A binder for this site on bacterial S-adenosylmethionine decarboxylase proenzyme had to cover a β-sheet face where aliphatic and aromatic side chains lie among histidines and carboxylates. The chemical problem was to bury the nonpolar patches without stranding the polar groups between them.

Target sequence: MKKGESLGRHILVEAYDCDREALDNIRELQEAMETAAEKAGATVVESAFRKFQPHGISGVLVISESHLTIHTWPEFGYAAIDLFTCGCNADPWKAFEHLSTYLKSSRTTSIEIQRGCISPGNDGEISLDLEKEKAL

Starting minibinder, 72 residues: GLSLEEFERYRREKRDFFELALEIMERAVERRARRVPNPEAIRASFKAFVKRSREIFARRDRATEEEYRRQS

Backbone model:
């Protein structure tokens, strides 16, 4: 049974120690972003990506009334990823899991910002725990 | 390395696209806000998101400038 329409979720992730080539390959990055949206249960409506000189990519995917964005700094092995989904069946953490795998990041931090709340909203459990798994 | 002109263009173009992405996001958020019982909650969440997103972008932008100056 599908949930009724719920509040949107704004998640901001900083990914560190990323694969620098992955951060700077516009074709593969766009494909990874589109696949991430599909894994989150969303359909891409429109996209815009820009590769900068000498490096770096920014991109946004529009998915109905929500979006996913990425901004990369290959010179630092770093990406800022912004995920917003409407709350039907969309799960932004599935999108992030796919992106983190593509980027091969070894450390991430995250903040979830909900309606009327500033992170951390739930006992500090808003970060993606990839660092815990890699430390083990 | 990059000339000063090339470096400033790099920073400017990244900043311009960052602002465009925020505009795209804002339009989507406002469309959603018209269709929910508590639109101010969505708007407040988006405002907090924008503030944090700008802080993160500014920090990385400053780090880029500092690295450029250290090398020049």
């Amino acid at each position: 049974m599908k949930k009724g329409e719920s509040l949107g979720r704004h998640i901001l992730v900083e990914a560190y120690d990323c694969d620098r080539e992955a951060l700077d390959n516009i074709r593969e990055l766009q494909e990874a972003m589109e696949t991430a949206a599909e894994k989150a249960g969303a359909t891409v409506v429109e996209s815009a990506f820009r590769k900068f000189q000498p490096h770096g990519i920014s991109g946004v995917l529009v998915i109905s009334e929500s979006h996913l964005t990425i901004h990369t700094w290959p010179e630092f092995g770093y990406a800022a990823i912004d995920l917003f989904t409407c709350g039907c069946n969309a799960d932004p953490w599935k999108a992030f899991e796919h992106l983190s795998t593509y980027l091969k990041s070894s450390r991430t931090t995250s903040i979830e910002i909900q309606r009327g709340c500033i992170s951390p909203g739930n006992d500090g459990e808003i970060s993606l725990d990839l660092e815990k798994e890699k430390a083990l | 390395g990059l000339s000063l002109e090339e470096f400033e263009r790099y920073r400017r173009e990244k900043r311009d696209f960052f602002e465009l992405a925020l505009e795209i996001m804002e339009r989507a958020v406002e469309r959603r806000a018209r269709r929910v019982p508590n639109p101010e909650a969505i708007r407040a969440s988006f405002k907090a998101f924008v503030k944090r997103s700008r802080e993160i972008f500014a920090r990385r932008d400053r780090a880029t400038e500092e690295e450029y100056r250290r090398q020049s």

All structures and outcomes came from computational prediction, with nothing measured at the bench. The binder laid two helices across the sheet. Helix 1 ran from target Phe52 past Val60 to Glu65, and helix 2 returned over target His10 and Leu12 to Trp73 and Phe76. Each mutant was built on, and compared with, the working design, meaning the best so far. Edited residues belong to the binder, and their contact partners to the target.

The mutant L2G/I42M/I56L/T64N ranked far lower than the starting design. Gly2 lost the loop's contact with target Pro54, and on helix 2, Leu56 left Leu12 and only grazed Glu14. Met42 added little, while Asn64 reached Trp73 as well as Phe76. The whole binder shifted, so no single edit could be blamed.

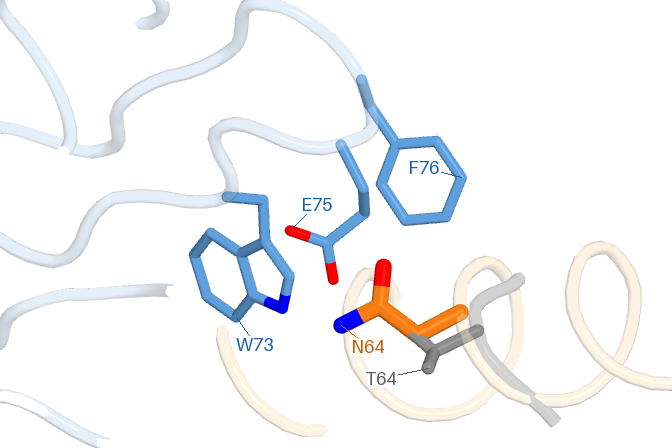
T64N near target Trp73, Glu75 and Phe76, with the old side chain gray, the new one orange and target residues blue. Throughout, dashed lines are the polar contacts of just the one model drawn; the discussion ignores those that don't recur across predictions.

With K14R/M25Q, predicted affinity increased, and this became the working design. On helix 1, Arg14 kept lysine's packing against target Phe52 and Trp73 and its hydrogen bond to the Thr72 backbone. Gln25 stayed against His67 and hydrogen-bonded to Thr69, which methionine had merely touched. An amide may suit this polar patch, though neither edit was tested alone.

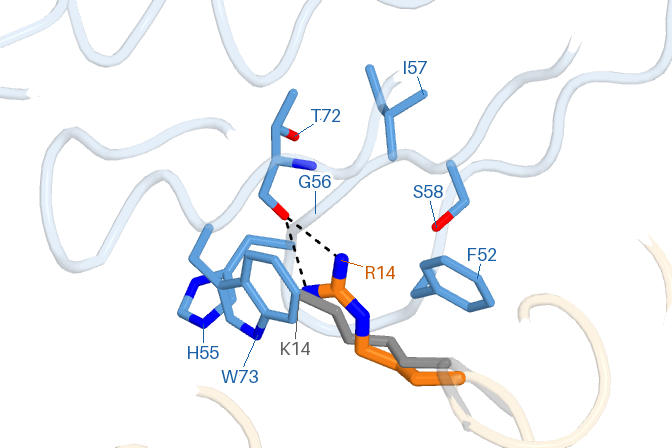
K14R near target Phe52, Thr72 and Trp73.

I24M/F46I/R60F/E67R ranked level with the working design and was set aside. Met24 spread from target Val60 onto Glu46, Ala48 and Val62, and Phe60 and Arg67 both reached Phe76, while Ile46 largely withdrew from His10. The broader contact brought no net gain.

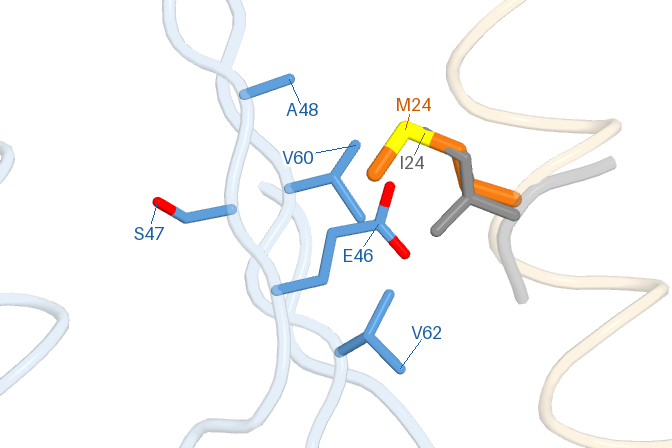
I24M near target Glu46, Ala48, Val60 and Val62.

R32Q/R60A left predicted affinity essentially unchanged and was not kept. Gln32 exchanged target Cys86 for Phe84 and a hydrogen bond to the Leu7 backbone. Ala60 retained Trp73 but lost Tyr78, suggesting that a long side chain was dispensable there.

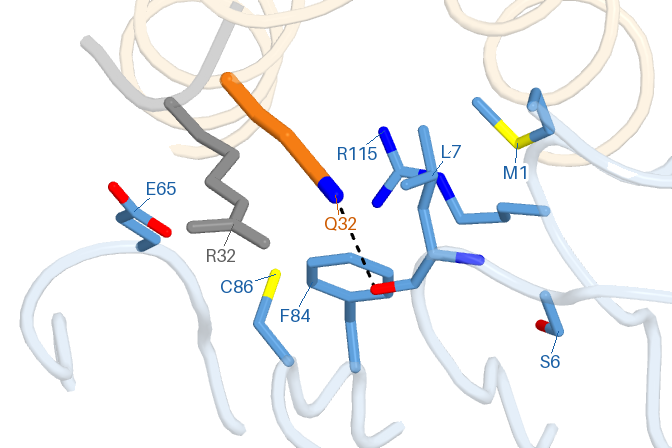
R32Q near target Leu7, Phe84 and Cys86.

Y10T/Q25Y/I42W/R60L was expected to reduce affinity. Binder Tyr10 had covered the target loop from Phe52 to His55 and hydrogen-bonded to Glu75, whereas threonine held only Gln53. Tyr25 lost the Thr69 hydrogen bond, and the binder moved. New packing by Trp42 on Phe84 and Leu60 on Phe76 apparently did not compensate.

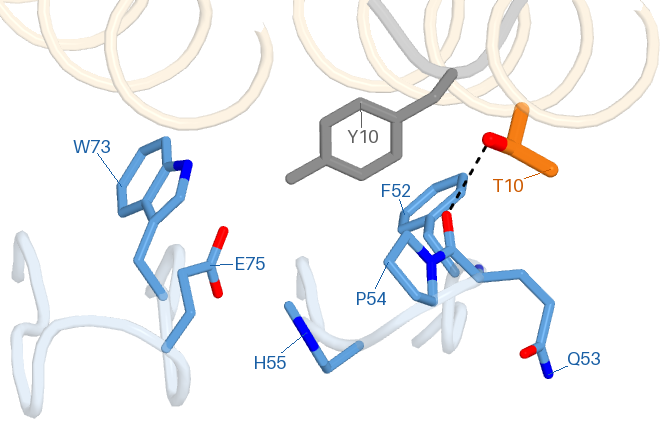
Y10T near target Phe52, Gln53, Pro54, His55 and Glu75.

A21L/F49A/E67W/Y68F ranked higher, and all four edits were carried forward. On helix 1, Leu21 covered target Ser58, Gly59 and Val60, where alanine had scarcely reached. Near the end of helix 2, Trp67 gained His55, Glu75 and Phe76. Ala49 kept His10 but gave up Leu12, His67 and Asp82, and Phe68 made no lasting contact. Added nonpolar burial plausibly helped, as might removing a ring from beside a carboxylate, but these effects were not separated.

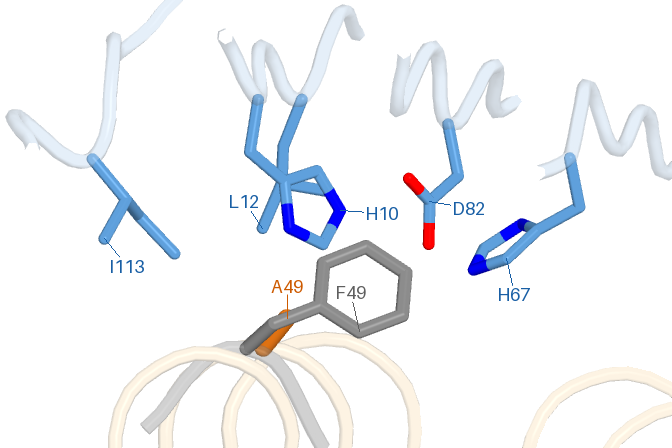
F49A near target His10, Leu12, His67 and Asp82.

A41E/A49S made no appreciable difference to the ranking and was not adopted. Glu41 formed a new salt bridge with target Arg115, and Ser49 rested on His10 as alanine had. The ion pair may only have repaid the cost of shedding water.

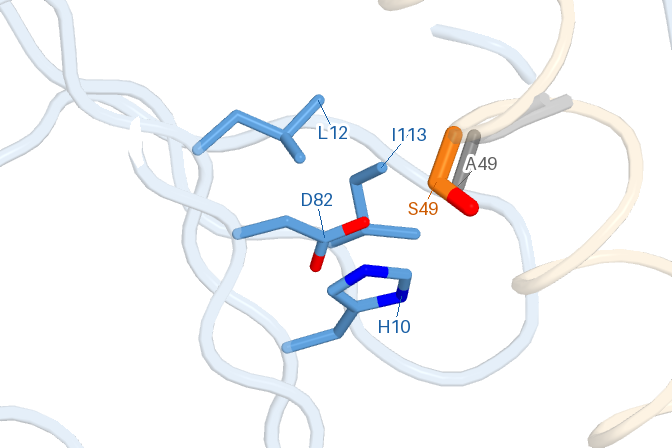
A49S near target His10, Leu12 and Asp82.

Predicted affinity decreased sharply with L21W/I24V/A41L/I56Y. Trp21 reached target Ala48 but left Ser58 and Gly59, Val24 lost Val60, and binder Phe17 came away from Ala48 and Phe49. The indole may have crowded helix 1 against the sheet. Tyr56 still touched Glu14, and Leu41 gained Gly116 and Ile126.

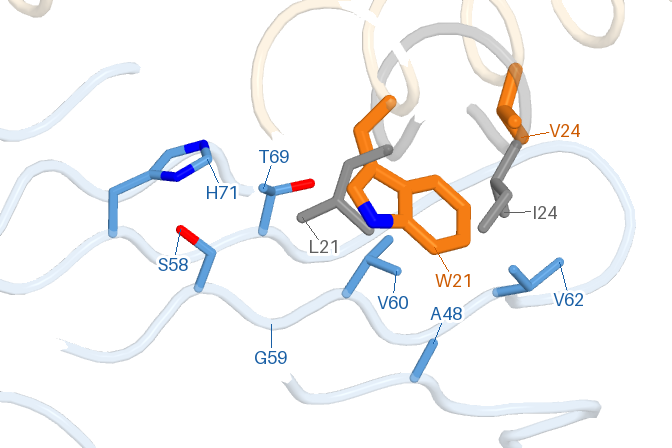
L21W/I24V near target Ala48, Ser58, Gly59 and Val60.

I24K/N38Y/A44F/R52S ranked lower. Lys24 traded packing on target Val60 for Ala48 and a salt bridge with Glu46, while Ser52 gave up most of arginine's contact with Leu12 and Ile111. These losses on the sheet may have outweighed peripheral gains by Tyr38 on Leu7 and Phe44 on Arg115.

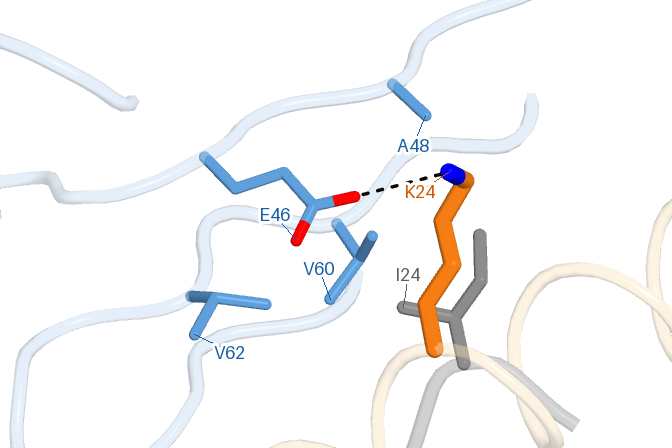
I24K near target Glu46, Ala48 and Val60.

L21Y/I24Y/A44V/R52L was expected to reduce affinity greatly. Tyr21 lost target Ser58 and Gly59, and Tyr24 moved from Val60 to Val62. Binder Phe17 again left Ala48 and Phe49, and binder Gln25 lost its hydrogen bond, consistent with a ring fitting poorly at position 21. On helix 2, Val44 gained Ile118 and Leu52 retained Leu12.

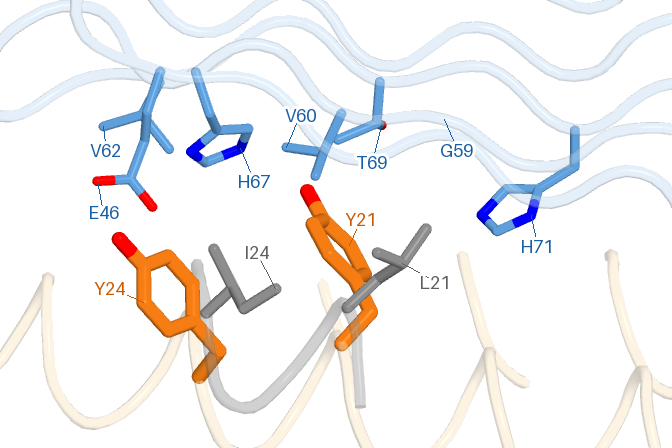
L21Y/I24Y near target Val60, Val62 and Thr69.

For R32L/N38D/S45A/E55A, predicted affinity held steady and the working design stood. Leu32 kept target Cys86 but lacked arginine's hydrogen bonds to the Ser6 and Leu7 backbone, while Ala45 gained Phe84. Positions 38 and 55 stayed off the interface. The lost bonds were presumably minor or offset by new packing.

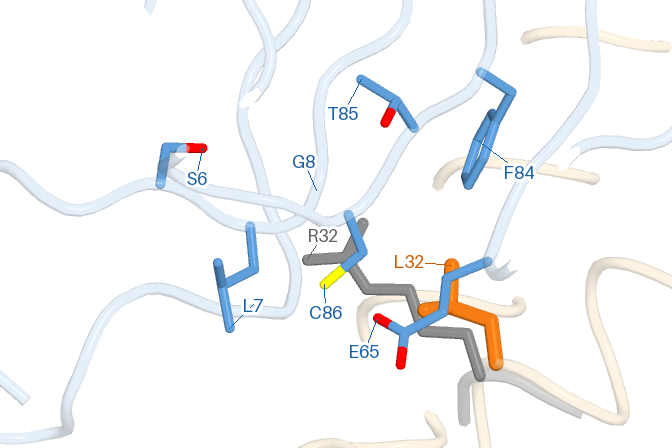
R32L near target Ser6, Leu7, Glu65 and Cys86.

R14Q/S53L ranked much lower. Gln14 kept target Phe52 but lost Trp73 and the Thr72 backbone bond. On helix 2, Leu53 pressed against Leu12 and Asp82, which serine had only brushed. Either uncovering the tryptophan or burying the carboxylate under hydrocarbon could explain the drop.

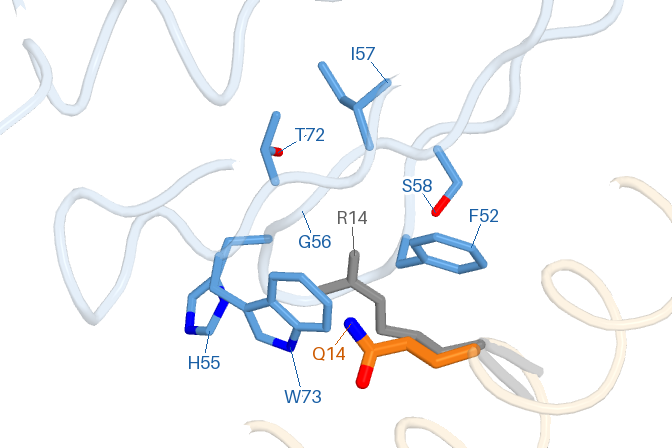
R14Q near target Phe52, Thr72 and Trp73.

Q25T/T64V ranked about the same and was not retained. Thr25 stayed on target His67 without bonding to Thr69, so that hydrogen bond appeared nonessential. Val64, similar in shape to threonine, preserved the contact with Phe76.

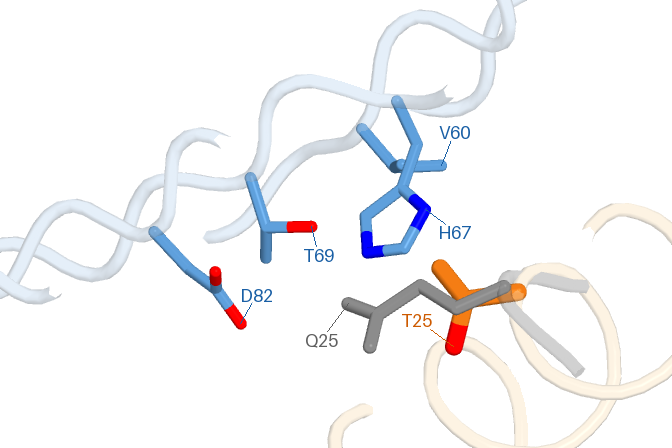
Q25T near target His67 and Thr69.

Q25T/R34A had no clear effect on predicted affinity and was left behind. Thr25 again touched only target His67, and helix 1 position 34 had no stable partner before or after. This reinforced the view that a small polar residue sufficed at position 25.

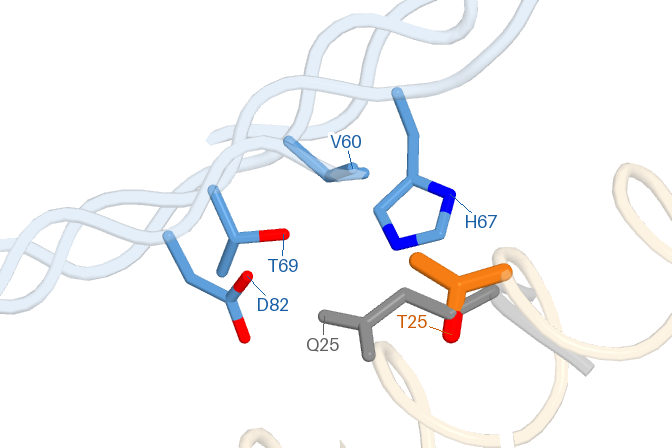
Q25T among target Val60, His67, Thr69 and Asp82.

R14M/I24Y/S45Q/R60A ranked on a par with the working design and did not replace it. Met14 lost the bond to target Thr72 but, unlike glutamine, covered both Phe52 and Trp73, suggesting that packing mattered more there. Tyr24, now alongside binder Leu21, kept Val60 and added Glu46, Ala48 and Val62. Gln45 bonded to the Ile113 backbone, and Ala60 still touched Trp73 and Tyr78. Gains could have masked losses.

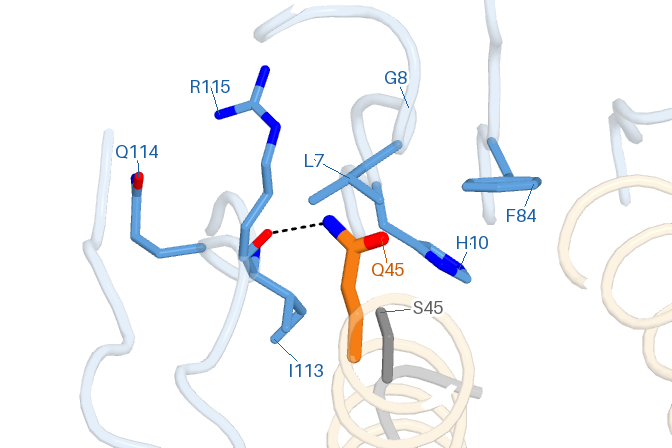
S45Q near target His10, Ile113 and Arg115.

With Q25Y/F46L, predicted affinity decreased steeply. Tyr25 retained target His67 but not Thr69, and binder Ile24, Val29 and Arg35 lost their respective partners Val60, Phe84 and Glu65. Position 46 made only glancing contact either way. Since threonine had been tolerated without the hydrogen bond, tyrosine's bulk was the likelier cause.

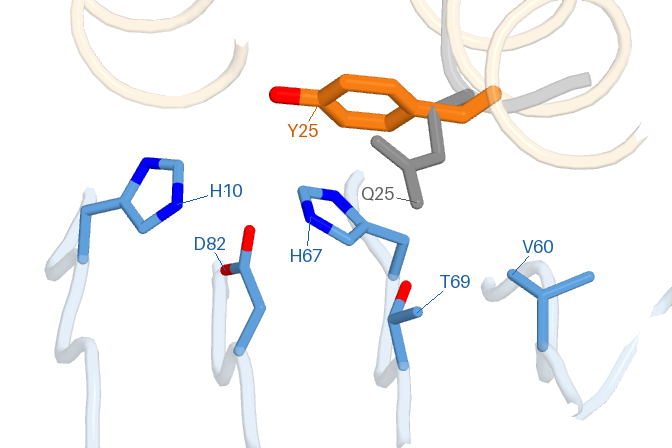
Q25Y near target His10, His67 and Thr69.

E13G/F18Q/I42P/A44S ranked far lower. The mutant could not be placed reliably on the target, so its contacts offered no explanation. Binder Glu13, Phe18 and Ile42 had rested on Phe52, His71 and Leu7, respectively, whereas Ala44 had no partner. Glycine and proline may also have destabilized the helices.

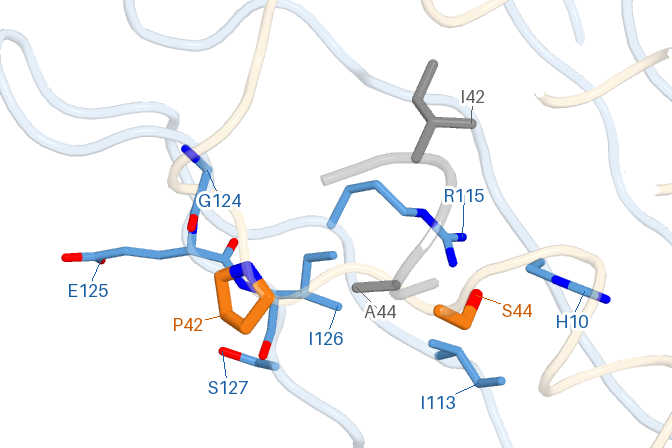
I42P/A44S laid onto the working design's pose, near target His10, Arg115 and Ile126.

R14K/L21K/R32Y/S45W was expected to reduce affinity. Lys14 preserved arginine's contacts, Tyr32 kept a bond to the target Leu7 backbone, and Trp45 packed broadly around His10, Phe84 and Ile113. Lys21, however, left Ser58 and Gly59 for Thr69 and His71, possibly burying a charge where leucine had fitted.

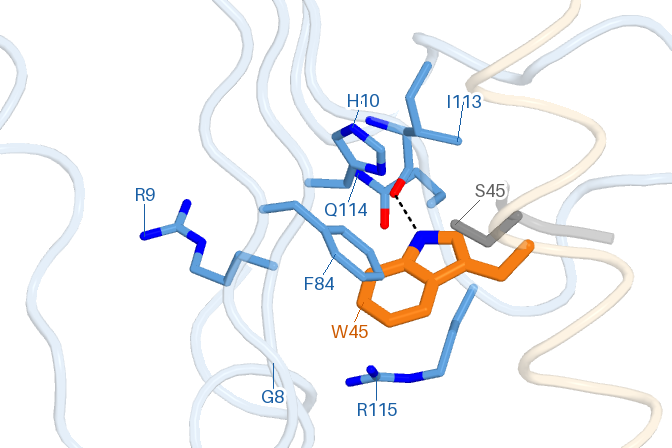
S45W near target His10, Phe84, Ile113 and Arg115.

A28N/V29H left the ranking about where it was and was not taken up. On helix 1, Asn28 turned alanine's faint contacts into packing on target Glu65 and a hydrogen bond to the Ser66 backbone. His29 lay on Phe84 as valine had. The added polar contacts gave no evident advantage.

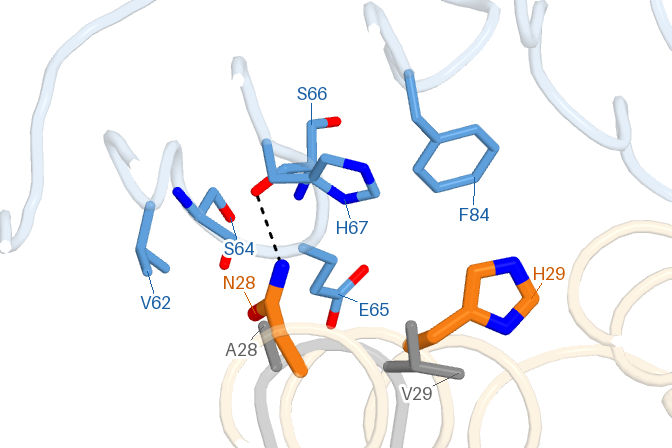
A28N/V29H near target Glu65, Ser66 and Phe84.

The best design overall carried K14R/A21L/M25Q/F49A/E67W/Y68F. It ranked higher than the starting design, and its interface was predicted with confidence.

Final sequence: GLSLEEFERYRRERRDFFELLLEIQERAVERRARRVPNPEAIRASFKAAVKRSREIFARRDRATEEWFRRQS

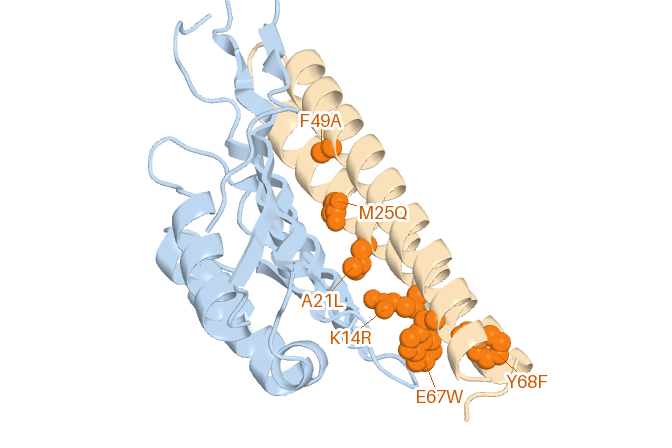
The final complex, with the target pale blue, the binder pale orange and side chains that differ from the start as orange spheres.

The predictions favored a helix 1 seated closely on the sheet. It did best with a long side chain at 14 spanning target Phe52 and Trp73, leucine at 21 over Ser58 to Val60, and glutamine or threonine at 25 beside His67. Binder aromatics Tyr10, Phe17 and Phe18 completed that face. On helix 2, the favored arrangement had a small residue at 49 over target His10, Arg52 on Leu12 and Ile111, Ile56 against Glu14, and Trp67 against His55, Glu75 and Phe76. Binder positions 24, 32 and 60 accepted varied side chains, and extra peripheral contacts earned little.

Because edits always came in groups, what to avoid remained an inference. The predictions disfavored aromatic or charged residues at 21, tyrosine at 25, short replacements at 10 and 52, loss of target Trp73 from position 14, leucine at 53 against target Asp82, and glycine or proline within the helices.